Scientist: The target is septation protein SpoVG from Eubacteriales: MEIISVKITSVFETGAVKAKANAVLGRFGVRGIKVCEGKSGLFVAMPSYKSAKGKYIDIFFPMDKEAKEELAGAVLRAYAEKQAENAAAAALAGQEPG

The starting binder is a nanobody: EVKLVESGGGLVQPGGSLRLSCAASGRTDGILLMGWYRQTPGKQRDLVAGILSSGSTRYGDSVKGRFTISRDNTKNTVYLQMNSLKPEDTAVYYCAALALGEDLTTLRYYWGQGTQVTVSS

Predicted complex (target, then binder):
């Protein structure tokens, strides 16, 4: 299944969720992908629901290591591009950053 | 995983020029963004110029037209050519890289030690 596009839809300055993303995979759209801060850096979390036992269960997810790396890489590349654009916009303001 | 080594900082007169260099070593194939950030005392680091793995460049508005970032992929080195320097460009300049980890599913910032640029008459 081909990754057609990834778009960062929101960026957050605080909290564990740093961004939300949508992806187009072949003829399917996936919403609710997140970029999260973890102990070892930023990682990609798939859309999920919380089970009765309090565990998060992915609704849509890669089935093997290659698929996981391909999808996570695409989302993180889109995030890196967004961060470069956002930092440039902050530098434009020329004021105390928040 | 990624080590960044900066050079080229110093003292320069207003209107002068300076060229910064940053060489990356270690696991460099995962680098998505390299660039230069600057920090004045009491402020956060702000992006001055960045170059994406695609080759696309980004600049802060206060430096557009005066600064040029470029990359030599054969040496994993980025350069910042700084022209028409102003006193307000005085800051510590940090080389930074935003890179995928070994598992290709995480993303981290790596930073150099910083180099002082002082623009003073």
């Amino acid at each position: 299944m081909e990754i057609i596009s990834v778009k960062i839809t929101s960026v957050f300055e605080t909290g564990a969720v740093k961004a939300k993303a949508n992806a187009v995979l072949g003829r399917f759209g996936v919403r609710g992908i997140k970029v999260c801060e973890g102990k070892s850096g930023l990682f990609v979390a798939m859309p999920s629901y919380k089970s009765a036992k309090g565990k998060y269960i992915d609704i849509f997810f890669p089935m093997d290591k290659e698929a996981k790396e391909e999808l996570a890489g695409a989302v993180l590349r889109a995030y890196a591009e967004k961060q470069a654009e956002n930092a440039a916009a902050a530098a434009l303001a020329g004021q105390e950053p928040g | 995983e990624v080590k960044l080594v900066e050079s080229g900082g110093g003292l320069v007169q207003p209107g002068g020029s300076l060229r910064l260099s940053c060489a990356a070593s270690g696991r460099t194939d995962g680098i998505l963004l390299m660039g230069w950030y600057r920090q004045t005392p009491g402020k956060q680091r702000d992006l001055v110029a960045g170059i994406l793995s695609s080759g696309s460049t980004r600049y802060g508005d206060s430096v557009k037209g005066r600064f040029t970032i470029s990359r030599d992929n054969t040496k994993n080195t980025v350069y910042l050519q700084m022209n028409s320097l102003k006193p307000e460009d005085t800051a510590v300049y940090y080389c930074a890289a935003l890179a995928l980890g070994e598992d290709l599913t995480t993303l981290r910032y790596y930073w150099g030690q910083g180099t002082q640029v002082t623009v003073s008459s």

How does it sit?

Colleague: It has no reliable predicted placement. Every structure and binding outcome here comes from modelling rather than measurement. Substitutions are always in the binder, and numbering runs sequentially along each chain, without an antibody scheme.

Scientist: With Leu32Asp in CDR1 and Tyr109Trp in CDR3, does it attach better?

Colleague: No, it is predicted to attach less well. Neither design has a dependable pose to explain why. The start remains the parent, the best design so far, on which each mutant is built.

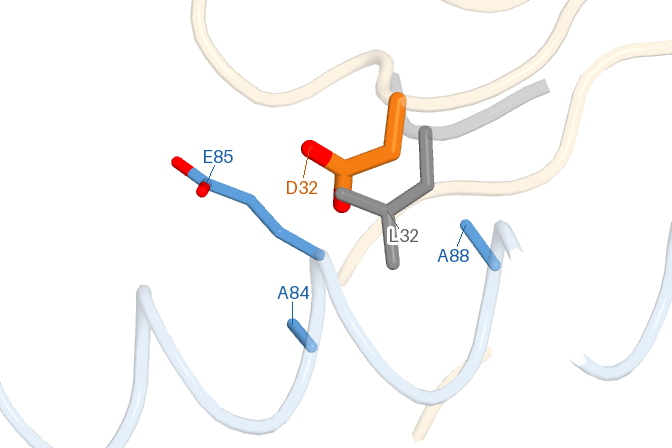
Leu32Asp near target Ala84, Glu85 and Ala88, with the old binder overlaid on the new pose, the old side chain gray, the new orange and target residues blue. Only one of the repeated predictions is pictured each time, with dashes for its possible hydrogen bonds; the discussion ignores those that don't recur across predictions.

Scientist: If Leu98Phe and Leu107Trp are made in CDR3, does binding suffer?

Colleague: Yes, predicted binding suffers. Both add aromatic bulk, but the placement stays unresolved, so contacts offer no explanation.

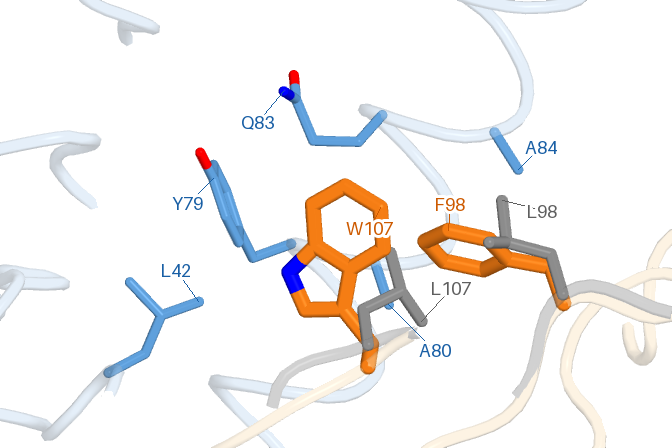
Leu98Phe and Leu107Trp near target Leu42, Tyr79 and Ala80, with the old binder overlaid on the new pose.

Scientist: Assess whether Leu100Ile with Leu107Ala damages binding.

Colleague: It doesn't; predicted binding improves greatly, and this becomes the parent. A defined pose emerges, with Ile100 and Ala107 against target Leu76, on a helix, and a backbone hydrogen bond from Ala107 to target Leu42, on a strand. The smaller alanine may let the backbones meet, though neither substitution is tested alone.

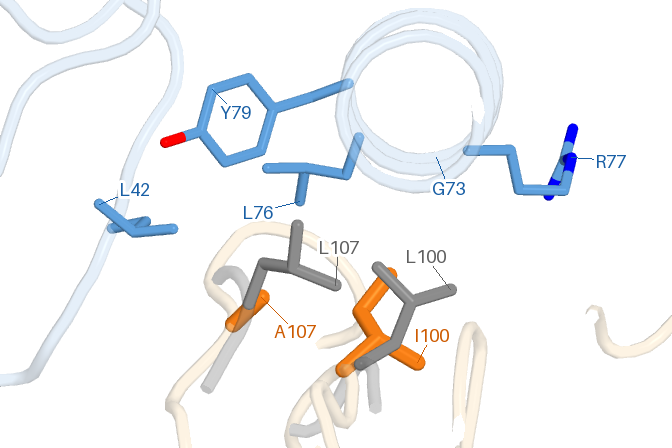
Leu100Ile and Leu107Ala near target Leu42 and Leu76.

Scientist: Do Leu98Ile, Asp103Glu and Thr106Ser help or hurt?

Colleague: They hurt badly in the prediction, and the pose becomes uncertain. In the parent, Leu98 rests on target Tyr79 and Ala80, Thr106 meets target Phe43, and Asp103 grazes target Glu69. Such conservative changes suggest that exact shape matters in CDR3.

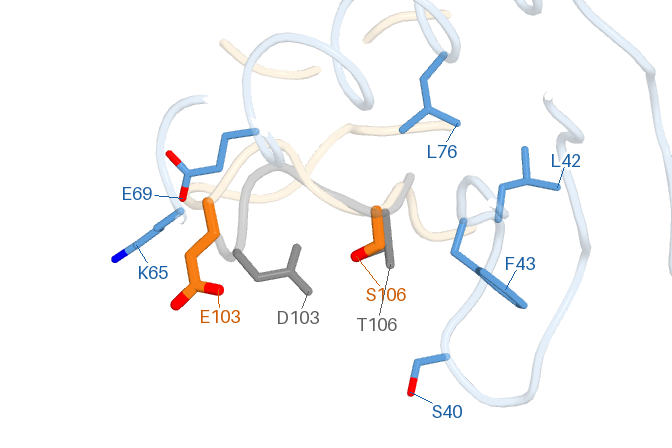
Thr106Ser and Asp103Glu near target Phe43 and Glu69.

Scientist: Would you expect Leu33Trp in CDR1 and Arg58Ala in CDR2 to help engagement?

Colleague: No, they should hinder it greatly. Trp33, like leucine, only skims the target helix, and Ala58 keeps arginine's contact with target Ala84. New contacts form elsewhere, but binder Leu47 loses target Ala84 and binder Leu98 loses target Tyr79, which may outweigh them.

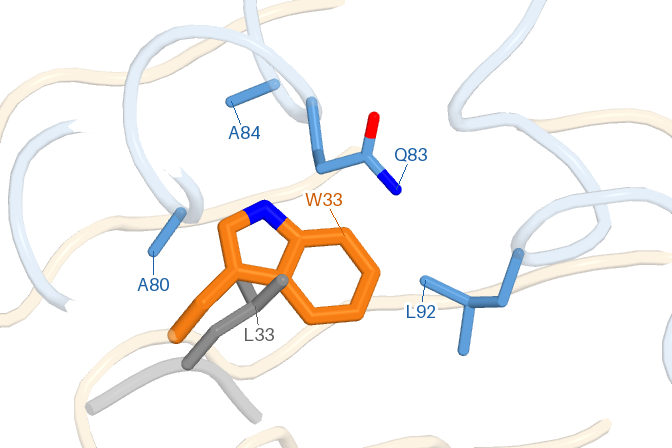
Leu33Trp near target Ala80, Gln83 and Ala84.

Scientist: Is attachment better after Leu32Lys and Ile100Leu?

Colleague: No, it is predicted to be far weaker, in a different pose. Residue 32 leaves target Leu76 and Arg77 for a salt bridge with target Glu81, while residue 100 moves from target Leu76 to Ala80 and Glu81. The charge pair apparently cannot replace the hydrophobic packing.

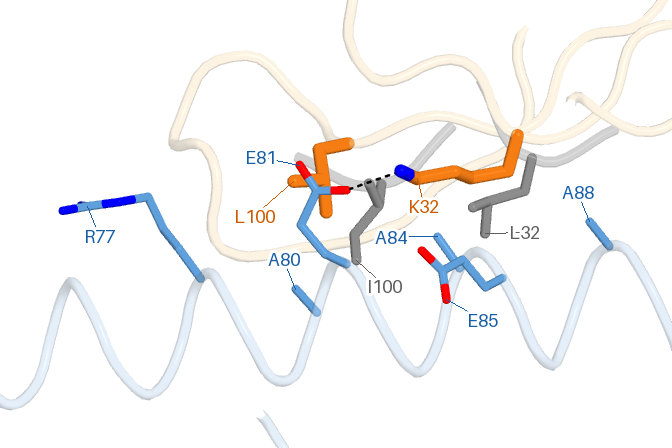
Leu32Lys and Ile100Leu near target Ala80, Glu81 and Glu85, with the old binder overlaid on the new pose.

Scientist: Would binding suffer with Thr105Glu and Arg108Trp?

Colleague: Yes, modelled binding suffers severely, with no clear pose. The parent's Thr105 lies against target Lys68, Glu69 and Ala72, and its Arg108 hydrogen-bonds to the backbone of target Lys39 and Ser40. Glutamate may repel target Glu69, and tryptophan may fail to reproduce those bonds.

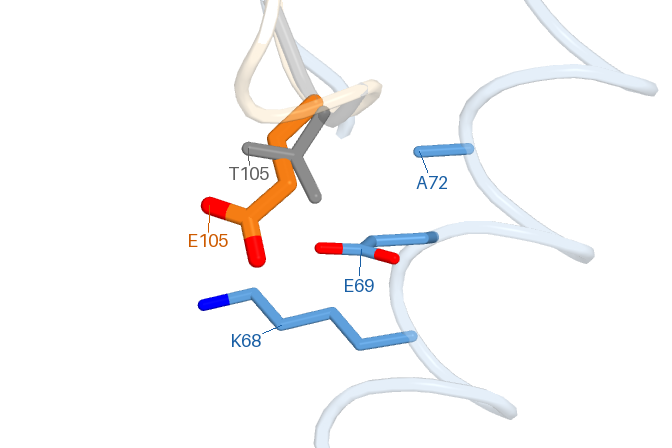
Thr105Glu near target Lys68, Glu69 and Ala72.

Scientist: Do Leu33Ile and Asp103Pro damage binding?

Colleague: They do; predicted binding falls. Ile33 sits more firmly on target Ala84, while Pro103 loses the faint touch on target Glu69. The pose shifts toward target Gln95 and Pro97, perhaps a poor trade for contacts lost at target Phe43, Tyr79 and Ala80.

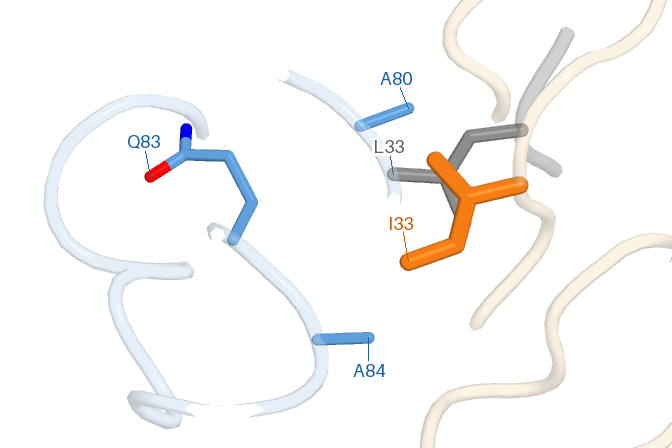
Leu33Ile near target Ala80, Gln83 and Ala84.

Scientist: Do Leu32Tyr, Leu104Asn and Arg108Gln help or hurt?

Colleague: They hurt predicted binding greatly, and no pose is trustworthy. They replace the leucines lying on target Leu76 and Glu69, and the arginine reaching the target's Ser40 loop. Any of these could be responsible.

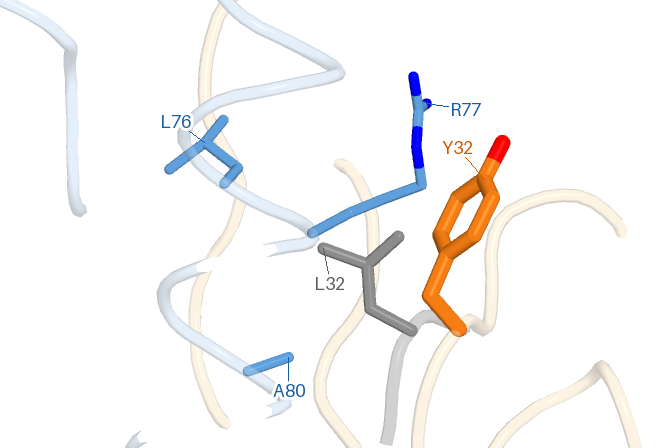
Leu32Tyr overlaid on the parent's pose, near target Leu76, Arg77 and Ala80.

Scientist: Should Leu52Tyr and Tyr59Leu in CDR2 help engagement?

Colleague: No, they are expected to hinder it severely, leaving the placement uncertain. The parent's Leu52 nestles against target Ala80 and Glu81, where a ring may not fit, while its Tyr59 only brushes target Ala88.

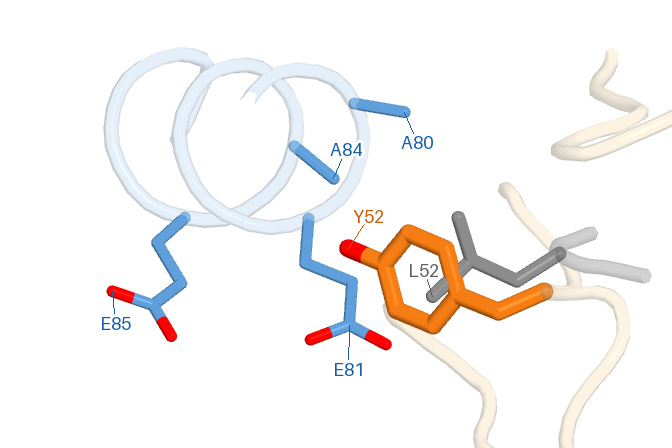
Leu52Tyr near target Ala80 and Glu81.

Scientist: Does the mutant with Ser54Asp, Leu104Gly and Tyr109Trp attach better?

Colleague: Yes, it is predicted to attach better and becomes the parent. Residue 109 trades a hydrogen bond to target Gln83 for packing against it, Gly104 loosens the contact with target Glu69, and residue 54 still has no lasting contact. Binder Leu32 and Leu33 gain packing on target Ala80 and Ala84 respectively, so the trio may seat CDR1 better.

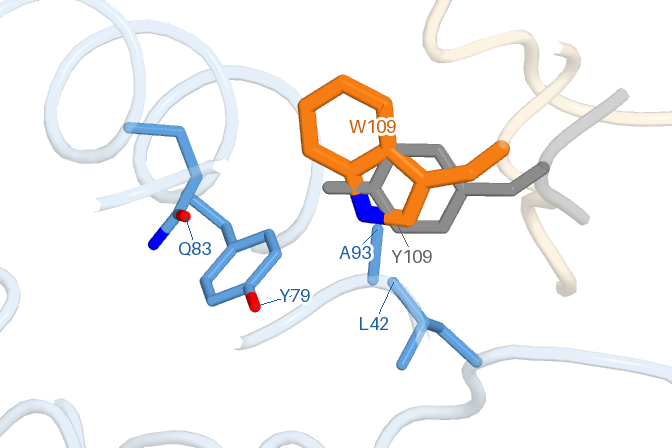
Tyr109Trp near target Leu42, Tyr79 and Gln83.

Scientist: If Met34Thr and Glu102Arg are added, does binding suffer?

Colleague: No, predicted binding actually improves, and both carry forward into the parent. Neither position touches the target consistently before or after, so contacts don't explain the gain.

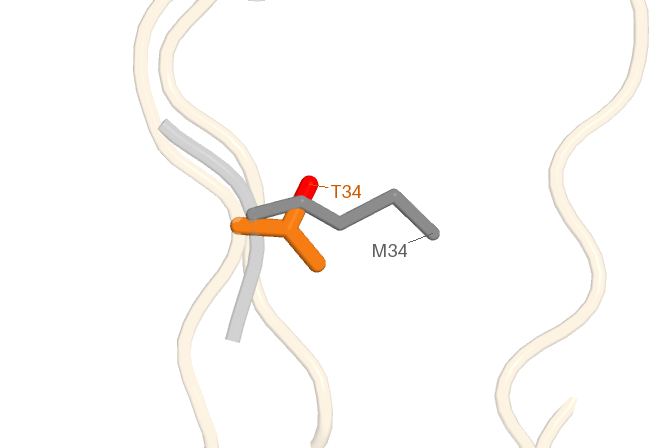
Met34Thr, with no target residue close enough to draw.

Scientist: Assess whether Leu32Val with Leu98Gly damages binding.

Colleague: It does; computed binding drops sharply and the pose is unresolved. These leucines cover target Leu76, Arg77, Tyr79 and Ala80, and shorter residues probably leave that helix face exposed.

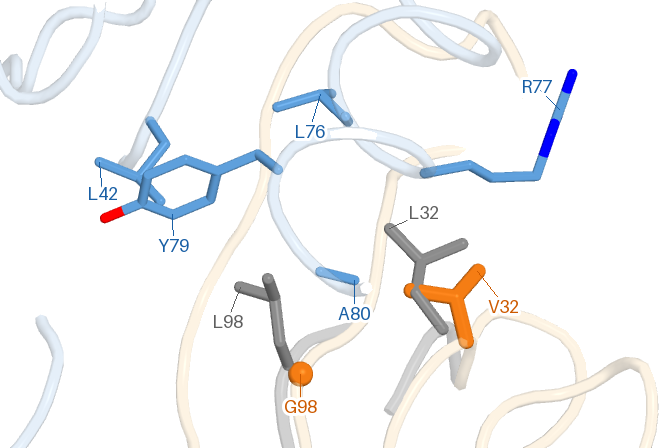
Leu32Val and Leu98Gly overlaid on the parent's pose, near target Leu76, Arg77, Tyr79 and Ala80.

Scientist: Do Arg58Leu and Ala107Ile help or hurt?

Colleague: They hurt greatly in the model, with no settled placement. In this parent, Arg58 forms a salt bridge with target Glu81, which leucine cannot make. Branched Ile107 may also obstruct the backbone bond to target Leu42.

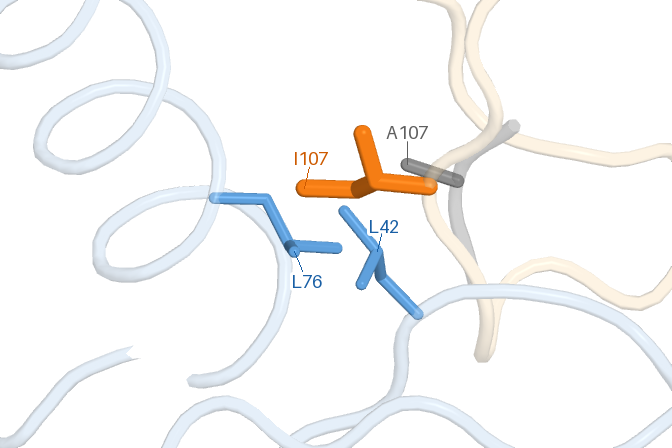
Ala107Ile overlaid on the parent's pose, near target Leu42 and Leu76.

Scientist: Would you expect Leu98Val and Arg108Glu to help?

Colleague: No, they should hinder engagement greatly, and the pose becomes unreliable. Valine has less reach toward target Tyr79 and Ala80, and glutamate's side chain cannot donate arginine's hydrogen bond to the backbone of target Ser40.

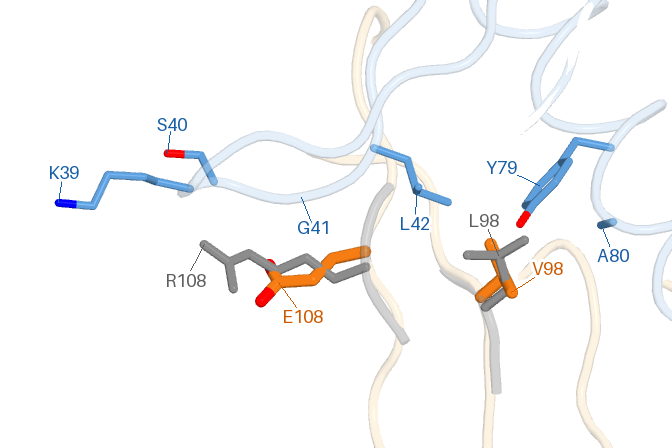
Leu98Val and Arg108Glu near target Ser40, Tyr79 and Ala80.

Scientist: Is attachment better after Leu33Phe and Gly104Ala?

Colleague: No, predicted attachment is weaker. Phe33 keeps leucine's contact with target Ala84 but loses target Ala80. Ala104 presses closer to target Glu69, yet binder Arg58 loses its salt bridge, which may contribute.

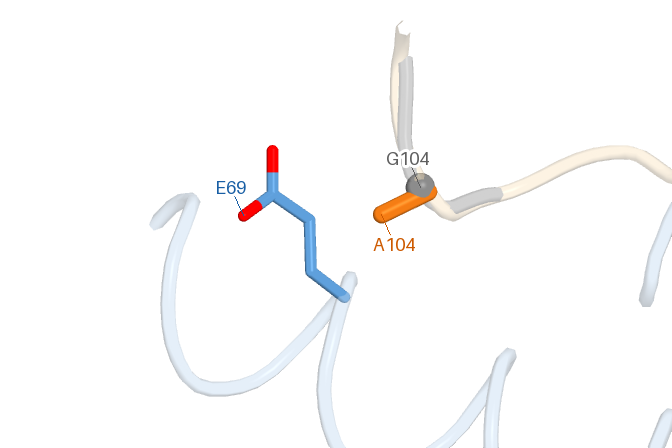
Gly104Ala beside target Glu69.

Scientist: Would binding suffer with Leu33Asp and Gly104Ala?

Colleague: Yes, predicted binding suffers severely, without a dependable pose. Only residue 33 differs from the previous mutant, so aspartate appears less suitable than phenylalanine, probably because target Ala80 and Ala84 offer its charge no partner.

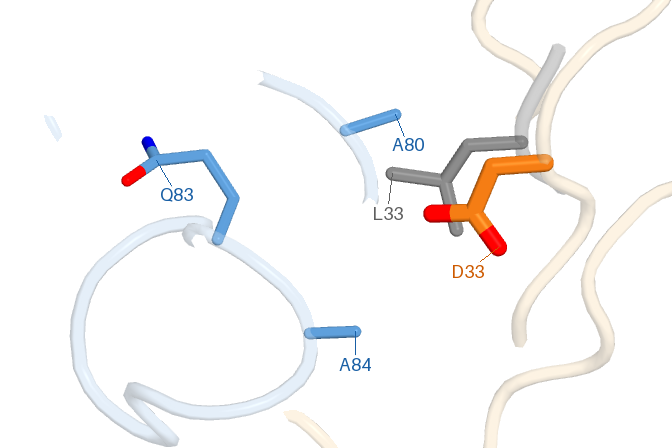
Leu33Asp near target Ala80, Gln83 and Ala84.

Scientist: Do Leu33Ile and Asp103Ser damage binding?

Colleague: They do; modelled binding falls steeply. Ile33 holds target Ala80 but loses target Ala84, while Ser103 grazes target Glu69 as aspartate does. That small difference hardly explains so large a drop.

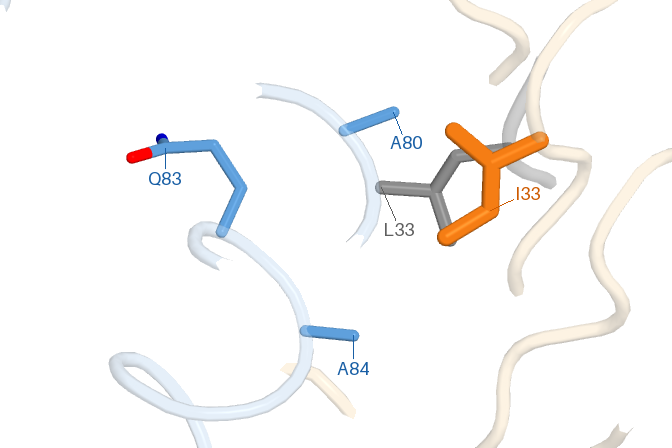
Leu33Ile near target Ala80, Gln83 and Ala84.

Scientist: Do Asp103Tyr and Gly104Asp help or hurt?

Colleague: They hurt predicted binding greatly. Where the parent touches lightly, Tyr103 lies against target Lys65 and Glu69, and Asp104 makes a backbone hydrogen bond with target Gly73. However, Asp104 puts negative charge against target Glu69, and binder Arg58 loses its salt bridge, possibly outweighing those gains.

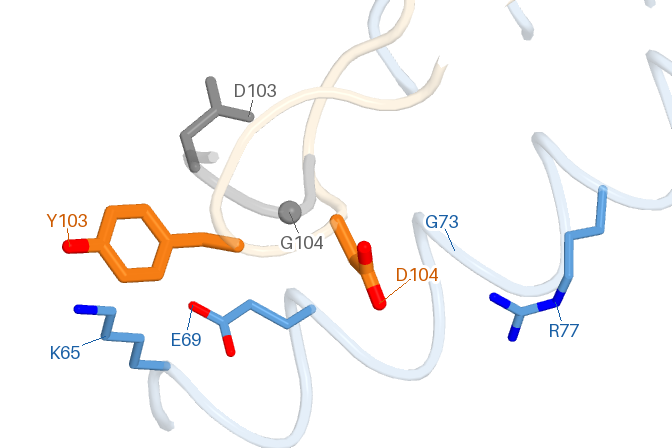
Asp103Tyr and Gly104Asp near target Lys65, Glu69 and Gly73.

Scientist: Which design is best overall?

Colleague: The one carrying Met34Thr, Ser54Asp, Leu100Ile, Glu102Arg, Leu104Gly, Leu107Ala and Tyr109Trp has a confidently modelled interface and far better predicted binding than the start. Its sequence is: EVKLVESGGGLVQPGGSLRLSCAASGRTDGILLTGWYRQTPGKQRDLVAGILSDGSTRYGDSVKGRFTISRDNTKNTVYLQMNSLKPEDTAVYYCAALAIGRDGTTARWYWGQGTQVTVSS

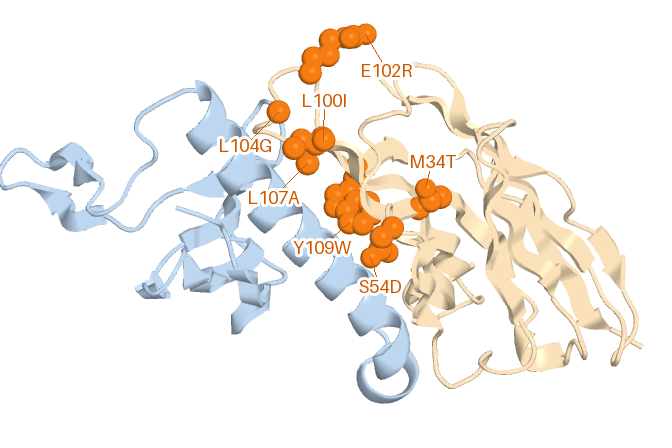
The final complex, with the target pale blue, the binder pale orange and side chains that differ from the start as orange spheres.

Scientist: What does this target want from a binder?

Colleague: The predictions favor aliphatic side chains along the target helix from Leu76 to Ala87, supplied by binder Leu32, Leu33, Leu47, Leu52, Leu98 and Ile100, with Trp109 against target Gln83. They favor a small residue at binder 107, bonding through its backbone to target Leu42, and threonines at 105 and 106 against the helix and target Phe43. Binder Arg58 and Arg108 provide polar links to target Glu81 and the Ser40 backbone.

They disfavor charges or rings at binder 32 and 33, reshaping Leu98, bulk at 107 and replacing either arginine. Because the substitutions come in groups, these preferences for individual positions remain inferences.